# Substitutions in a minibinder for YkuV

The target is the thiol-disulfide oxidoreductase YkuV from Paenibacillus larvae.

Target sequence: MKNIFQTLRSLECWNGYQADVLENDSEHTFLYFWSVSCGYCKEILPAIQSFYEEMKNQVNVVGVHVPICEEDLDVSGIDKVILSHKIVTPILLDHHHDLFAIFQMGFLPSFVLIHTSEDVVDKHIGYEHVQDWLAHLHSILAPVKSGN

Starting minibinder sequence: NPRRKITRRFAEVVLRIAYDTLEEMPNISEDLLERVEALAERVKNNPGESIDDLQDEEIDLLEEAYEEAERNGAPSSVLMGIQLLLDSLLGKN

Here is the predicted structure of the unmutated complex.
């Protein structure tokens, strides 16, 4: 039986990342699922990159490219979207939907926050209300205020 | 805007999610479940090709699955996945 992180580590990383797409020791990993052909996915990418820049010390942020149509099978389009939308996070290639199917979402864009224990902490499907949902994640992931 | 030609592999994912969702519902026809599973199994072949070869019978099945899922309160994500397949197929006219 595959687990989430075993599956994640089995996927090829696009965009030159070498060994480990989990850039830090955070207990949380945020996955965003997208495709080249998905217009709404591309509309939310700037919000995701801003979230990454704000939260990269508290969460690993990893993009997952998921083919939905024939256009998505040509991975050269991924480079074009990365450049035009200024994606700075690692990108995994889920050509066979092994990772995507685990979460039973069936639609793009979609998003999952997972703990290193493999608990799914939260997920969000679709482009609507993504900004509000990211703000919620920020509140979950922000450092806990000390009683000092 | 060119019509997106959904791949058979992605359709399989949508169909298996639809099957799992419908299977948990108390009043779902065994015949519907069997037909959804059979279609998922059929599109498993040639996964990189589009679903454009599906015919009126398969379109009717997808519409039935959508209606039953909606009637039984399936998550909107399940409904949107099925609708994505329908939009691809109905747009090829």
């Amino acid at each position: 039986m595959k687990n989430i992180f075993q599956t994640l580590r089995s996927l090829e990383c696009w965009n030159g990342y070498q060994a480990d797409v989990l850039e830090n020791d955070s207990e949380h990993t945020f996955l965003y699922f997208w495709s080249v052909s998905c217009g709404y996915c591309k509309e939310i990418l700037p919000a995701i990159q801003s979230f990454y820049e704000e939260m990269k010390n508290q969460v690993n942020v990893v993009g997952v490219h998921v083919p939905i149509c024939e256009e998505d099978l040509d991975v050269s389009g991924i480079d074009k979207v990365i450049l035009s939308h200024k994606i700075v996070t690692p990108i995994l290639l889920d050509h066979h939907h092994d990772l995507f199917a685990i979460f039973q979402m069936g639609f793009l864009p979609s998003f999952v926050l997972i703990h290193t224990s493999e608990d799914v902490v939260d997920k969000h499907i679709g482009y609507e209300h993504v900004q509000d949902w990211l703000a919620h994640l920020h509140s979950i992931l922000a450092p806990v205020k000390s009683g000092n | 805007n060119p019509r997106r030609k959904i791949t058979r592999r992605f359709a399989e994912v949508v169909l298996r999610i639809a099957y799992d969702t419908l299977e948990e519902m108390p009043n779902i026809s065994e015949d519907l479940l069997e037909r959804v599973e059979a279609l998922a199994e059929r599109v498993k072949n040639n996964p990189g090709e589009s679903i454009d070869d599906l015919q009126d019978e398969e379109i009717d099945l997808l519409e039935e699955a959508y209606e039953e899922a909606e009637r039984n309160g399936a998550p909107s994500s399940v409904l949107m996945g099925i609708q994505l397949l329908l939009d691809s197929l109905l747009g090829k006219n």

Every structure and outcome described here comes from computation rather than measurement.

## 1. I6Y/M80E

Would I6Y/M80E hurt how the starting binder sticks to the target?

Yes, it's predicted to hurt badly. In the binder's N-terminal loop, I6 only grazes target I68 and C69, and the larger tyrosine rests against both. In helix 4, E80 lies against target F107 as methionine did, while binder T7 loses target L73. A negative charge beside an aromatic ring may be the problem, but the two substitutions aren't tested separately. The starting design remains the reference, meaning the best design so far, from which the next variant is made.

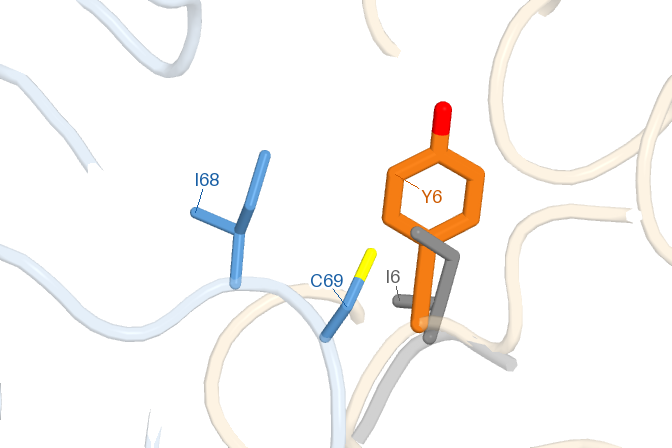
I6Y beside target I68 and C69, with the old side chain in gray, the new one in orange and target residues in blue. These views use one predicted model apiece and draw its polar contacts as dashes; the text follows the consensus of the predictions, so the two can differ.

## 2. D20E/M80S/G81A

Is the D20E/M80S/G81A variant a stronger binder?

No, it's predicted to be much weaker, so the reference stays. In binder helix 1, E20 keeps the hydrogen bond that aspartate made to target Q104. In helix 4, S80 still touches target F107, and A81 meets target G106 more fully than glycine did. Binder T7 again loses target L73. A polar serine may suit the aromatic surface poorly, but these modest contact changes don't explain so large a drop.

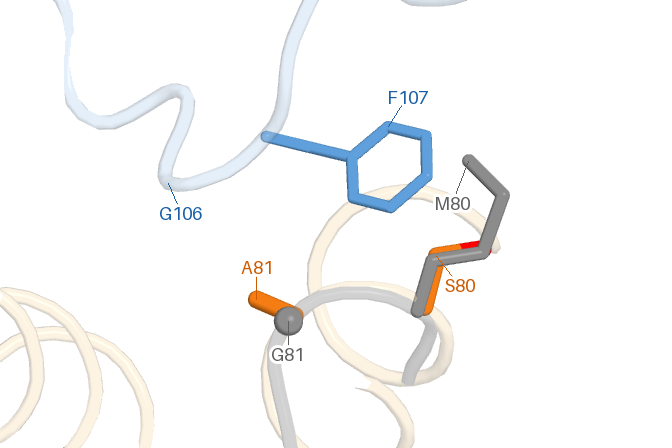
G81A and M80S beside target G106 and F107.

## 3. S50V

What is the predicted effect of S50V on binding?

Negligible. In a binder loop, S50 touches target E70 and hydrogen-bonds to it through the backbone; valine keeps the contact without the bond. Binder T7 gains contact with target P67 and I68, including a hydrogen bond to the P67 backbone. Meanwhile binder R4 leaves target C69, and binder R9 and D20 lose their hydrogen bonds to the target. Gains and losses may cancel, and the variant isn't kept.

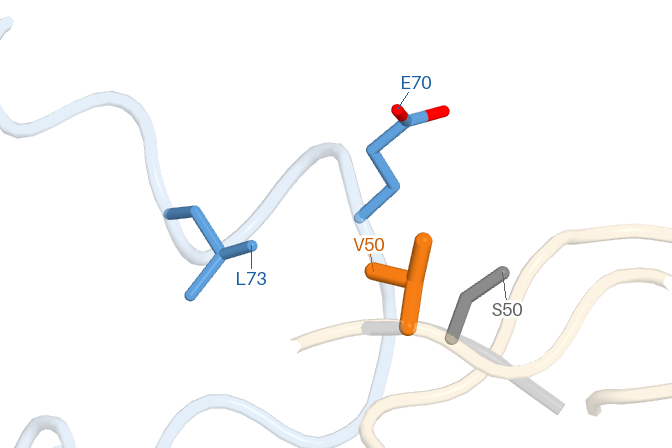
S50V near target E70 and L73, with the old binder laid onto the new pose.

## 4. I17E/E49D

Does I17E/E49D leave the binder's affinity intact?

No, predicted affinity drops sharply, and the reference is unchanged. In binder helix 1, I17 lies against target Q104 and M105. Glutamate keeps only Q104, and binder D20 loses its hydrogen bond to that residue. Binder loop position 49 just brushes target E70 with either acidic side chain. Replacing a hydrophobic contact with a charge at 17 is the likelier cause, though it isn't isolated.

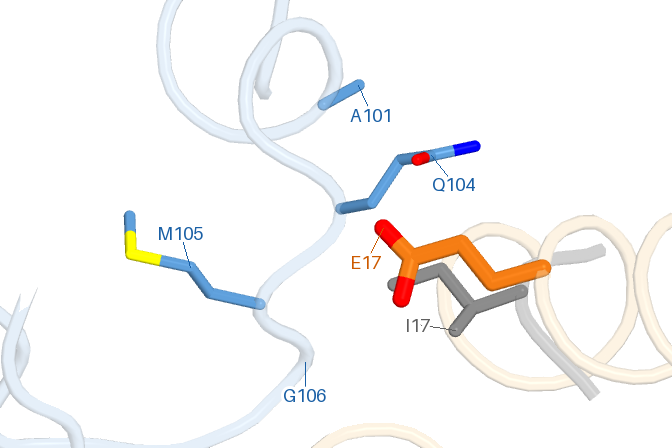
I17E among target A101, Q104, M105 and G106.

## 5. F10I/I17E

Would F10I/I17E loosen the binder's hold?

Yes, it's expected to loosen it greatly, and neither substitution is kept. In the reference, helix 1 sets F10 against target I68 and F100, and I17 against target Q104 and M105. The variant can't be placed reliably on the target, so its contacts are unknown. Losing an aromatic ring while adding a charge plausibly spoils this hydrophobic face. I17E has now featured in two poor variants, each time with another substitution.

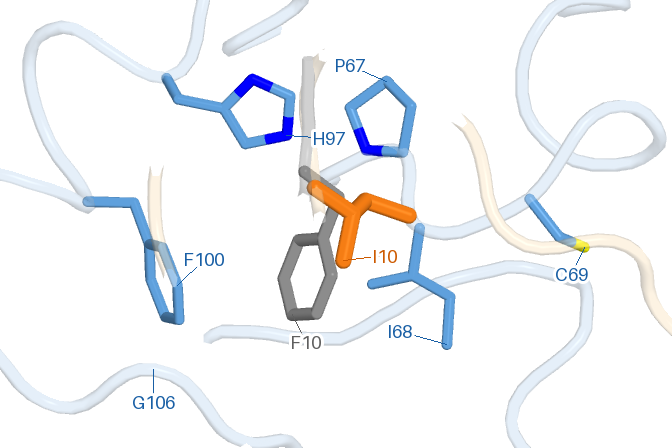
F10I near target I68, H97 and F100, with the variant laid onto the earlier design's pose.

## 6. R9K/D20V

Does R9K/D20V make a stronger binder?

No, it's modelled as far weaker, so the reference stands. Both positions are in binder helix 1. R9 touches target H97 and hydrogen-bonds to the backbone of target H96; lysine touches both histidines but lacks the bond. Valine at 20 can't replace aspartate's hydrogen bond to target Q104 and finds no lasting contact. The lost polar interactions may explain the decline, though the share of each is unknown.

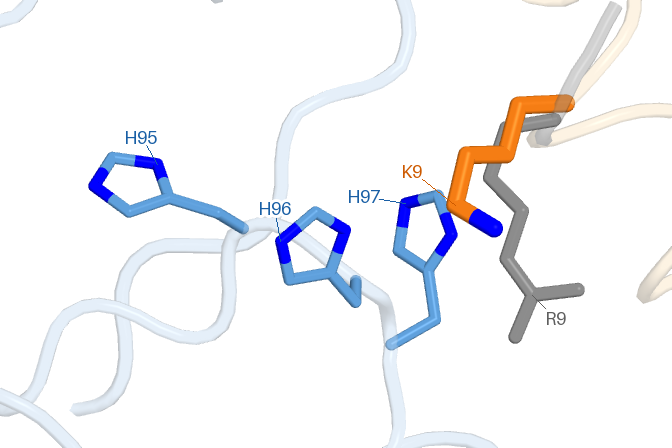
R9K beside target H95, H96 and H97.

## 7. T7P/I17V/S50V

What verdict describes the predicted consequence of T7P/I17V/S50V?

Improvement. This variant becomes the reference. In the N-terminal loop, T7 made a backbone hydrogen bond with target I68 and touched target C69 and L73. Proline drops that bond but nestles against target P67, I68, C69 and H97. In helix 1, V17 keeps target Q104 and trades M105 for G106, while loop residue V50 touches target E70 without serine's bond.

The whole pose shifts. Binder R9 gains a salt bridge to target D98, binder F10 reaches target H97, and binder V13 moves from target H97 to A101, although binder D20 loses its hydrogen bond. A stiffer loop and a smaller hydrophobic residue at 17 may seat helix 1 better. S50V did little alone, which suggests that at least one of the others is needed.

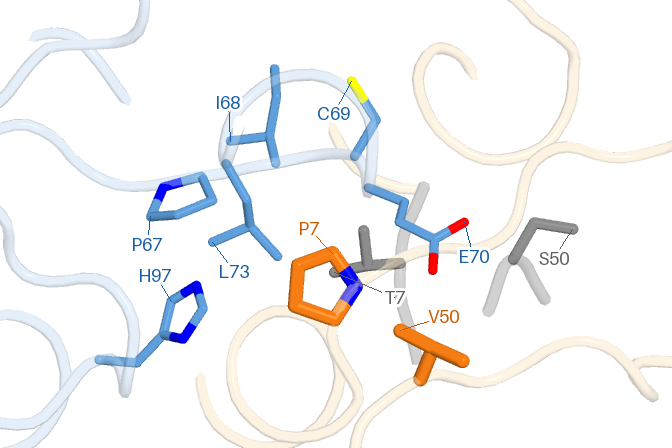
T7P and S50V near target P67, I68, C69, E70 and H97.

## 8. L54F/A69G

Is affinity unchanged by L54F/A69G?

No, predicted affinity actually increases, and both substitutions join the reference. Neither binder position, 54 in a loop or 69 in helix 3, has a stable contact with the target before or after. Elsewhere, binder R4 gains a salt bridge to target E71, while binder V14 and V50 lose touch with target F100 and E70, respectively. An adjustment within the binder's own fold is possible, but the contacts don't clearly explain the gain.

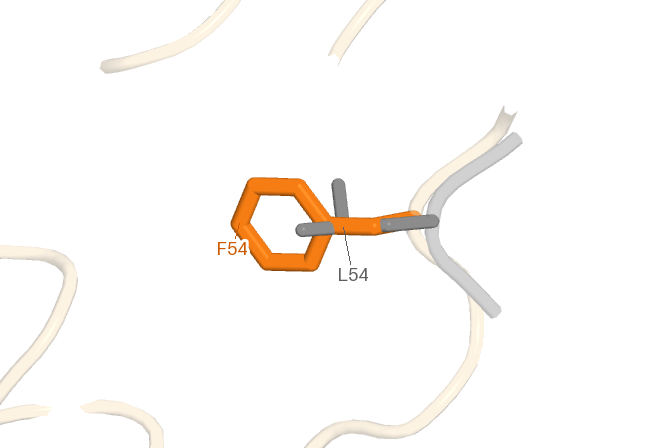
L54F, with no target residue close enough to be drawn.

## 9. N72V/G81A/K92R

Would N72V/G81A/K92R hurt binding?

No, it likely has no real effect on predicted binding, and the reference stays. Binder positions 72, in helix 3, and 92, in the C-terminal loop, make no persistent contact with the target in either form. In helix 4, G81 skims target G106 and F107, and alanine settles against G106. That small added contact brings no evident benefit in this combination.

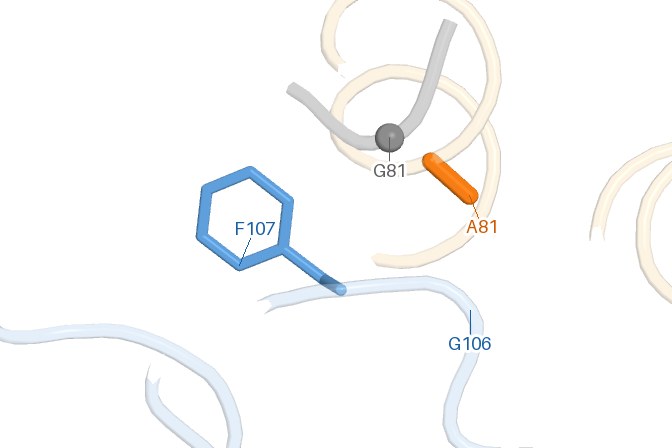
G81A beside target G106 and F107.

## 10. G81A

Is the variant with G81A alone a stronger binder?

No, it's predicted to bind about as well, and it isn't adopted. Binder A81 again meets target G106, so there seems to be room for a methyl group but little reward for it. This also hints that G81A wasn't behind the drop in variant 2, although the reference was different then.

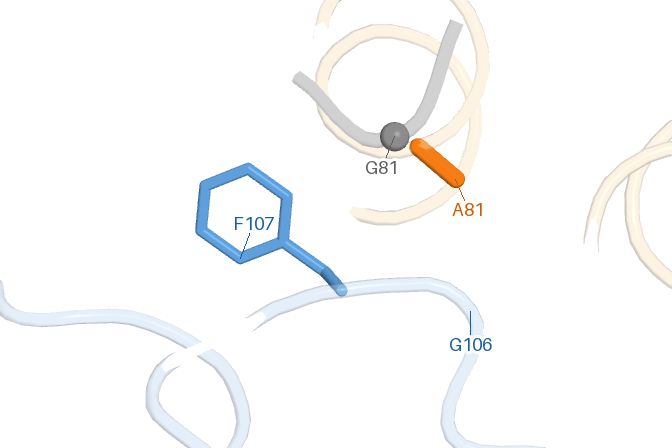
G81A as a single substitution, next to target G106 and F107.

## 11. P7S/R9A

What does P7S/R9A mean for predicted binding?

Decline. It is a steep one, and the reference is retained. Serine at binder position 7 restores the backbone hydrogen bond with target I68 but gives up proline's contacts with target C69 and H97. Alanine at 9 touches target H96 and H97, yet can make neither arginine's hydrogen bond to H96 nor its salt bridge to target D98. Binder F10 and V13 also come away from target F100. Together, the substitutions appear to unseat helix 1, and new contacts from binder E49 and V50 don't compensate.

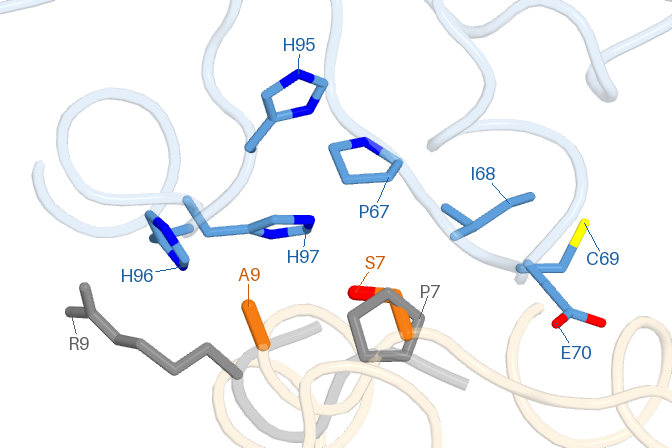
P7S and R9A near target P67, I68, C69, H96 and H97.

## 12. M80G

Does M80G leave affinity where it was?

No, computed affinity rises, and M80G is carried forward. Methionine in binder helix 4 leaned on target F107, which glycine hardly reaches. In exchange, binder L84, a turn along the helix, gains contact with target I68 and L108. The long methionine may have held the helix away from this hydrophobic patch. Serine at 80 is also small, yet was part of a poor variant; it still touched F107 and came with other substitutions, so the benefit is shown only for glycine.

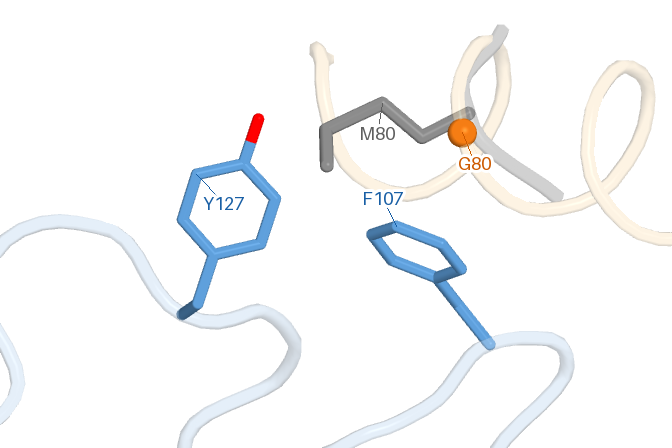
M80G beside target F107 and Y127.

## 13. P7T/V50S/G80M

Would P7T/V50S/G80M, which restores three starting residues, hurt the binder's grip?

Yes, it's predicted to hurt a great deal, so the reference holds. Binder T7 regains its backbone hydrogen bond with target I68 but lacks proline's reach to target P67 and H97. Binder S50 loses valine's contact with target E70, and binder M80 returns to target F107. The salt bridge from binder R9 to target D98 disappears, as does the contact between binder L84 and target L108. This fits the idea that P7 and G80 help position their neighbors, without singling out either.

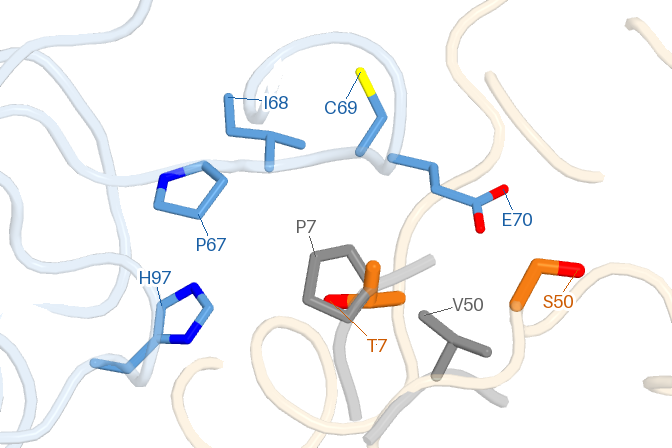
P7T and V50S near target P67, I68, C69, E70 and H97.

## 14. F10A/S88A

Does the F10A/S88A variant bind more strongly?

No, it's expected to be a weaker binder, and it is set aside. In binder helix 1, the ring of F10 spans target I68, H97 and F100, whereas alanine reaches only H97. In helix 4, S88 hydrogen-bonds to the backbone of target I68; alanine has no hydroxyl and only brushes I68 and C69. Each substitution removes an interaction with I68, and either or both could account for the loss.

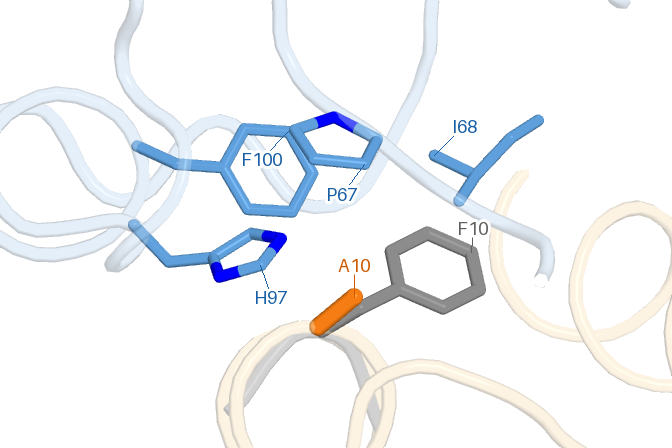
F10A among target P67, I68, H97 and F100.

## 15. P7L

How large is the predicted effect of P7L on binding?

Negligible. Leucine in the binder's loop keeps all of proline's partners, adds target E70 and L73, and forms the backbone hydrogen bond with target I68. Binder R4 and N93 gain hydrogen bonds to target S37, while binder S88 loses its bond to target I68. That loss, or a more flexible loop, may offset the gains. More contacts need not make a better design, and the reference keeps proline.

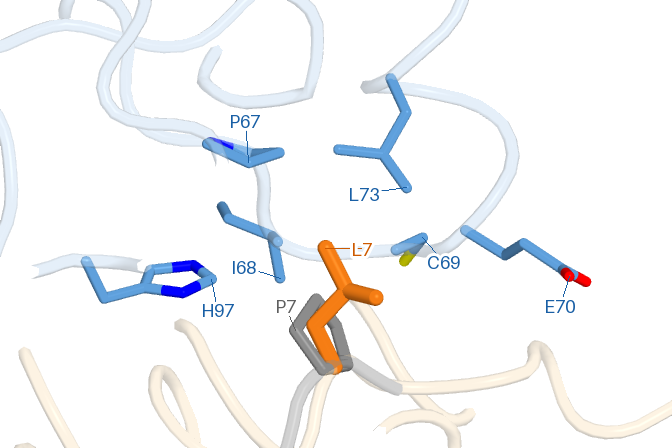
P7L beside target P67, I68, C69, E70, L73 and H97.

## 16. D20S

Does D20S leave the binder's affinity intact?

Yes, predicted affinity is essentially intact, and the reference doesn't change. In binder helix 1, D20 lost its hydrogen bond to target Q104 when the pose shifted, and now only grazes it. Serine makes no lasting contact, so there is apparently little left to lose here.

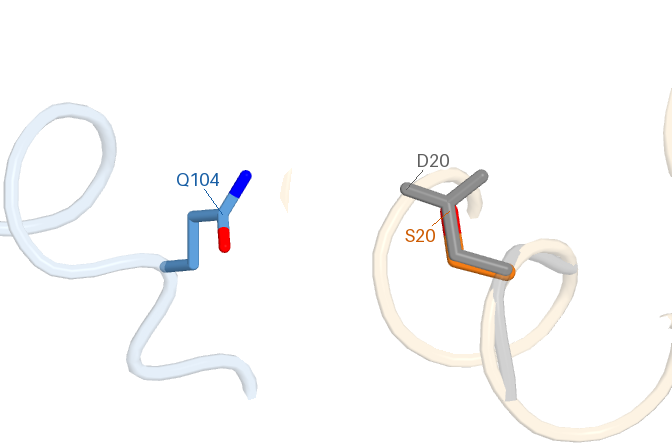
D20S near target Q104.

## Which design comes out best?

Variant 12 does. It carries T7P/I17V/S50V/L54F/A69G/M80G and is predicted to bind far better than the starting design, with a confidently modelled interface.

Final sequence: NPRRKIPRRFAEVVLRVAYDTLEEMPNISEDLLERVEALAERVKNNPGEVIDDFQDEEIDLLEEAYEEGERNGAPSSVLGGIQLLLDSLLGKN

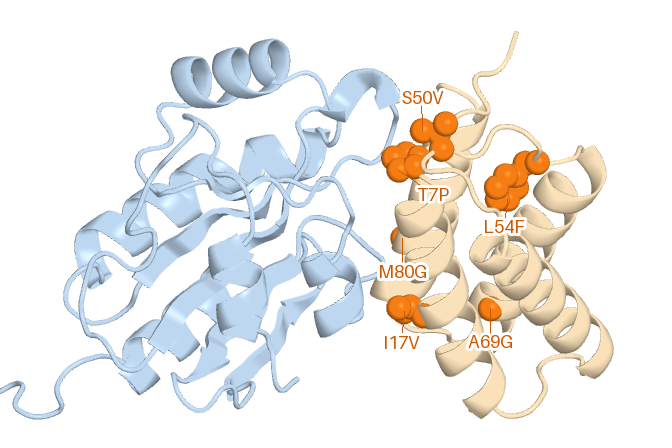
The whole final complex, with the target in pale blue, the binder in pale orange and the side chains that differ from the start as orange spheres.

## What does this target want from a binder?

The predictions favor a nonpolar residue at binder position 7, proline or leucine, against target P67, I68, C69 and H97. Nearby, binder K5 and V50 touch target E70. Along helix 1 they favor arginine at 9, bonding to target H96 and D98, and an aromatic ring at 10 that spans target I68 and F100. Valines at 13, 14 and 17 cover target F100, A101, Q104 and G106, though only 17 was varied.

In helix 4, the predictions favor glycine at 80, which seems to let L84 reach target I68 and L108, while S88 supplies a hydrogen bond to the target backbone. Binder F54 and G69 help as a pair, for unclear reasons.

They disfavor variants that put glutamate at 17 or 80, replace R9, shrink F10 or restore threonine at 7 along with methionine at 80, although all these warnings come from combined substitutions. Adding contact for its own sake, as G81A and P7L do, brings no predicted gain.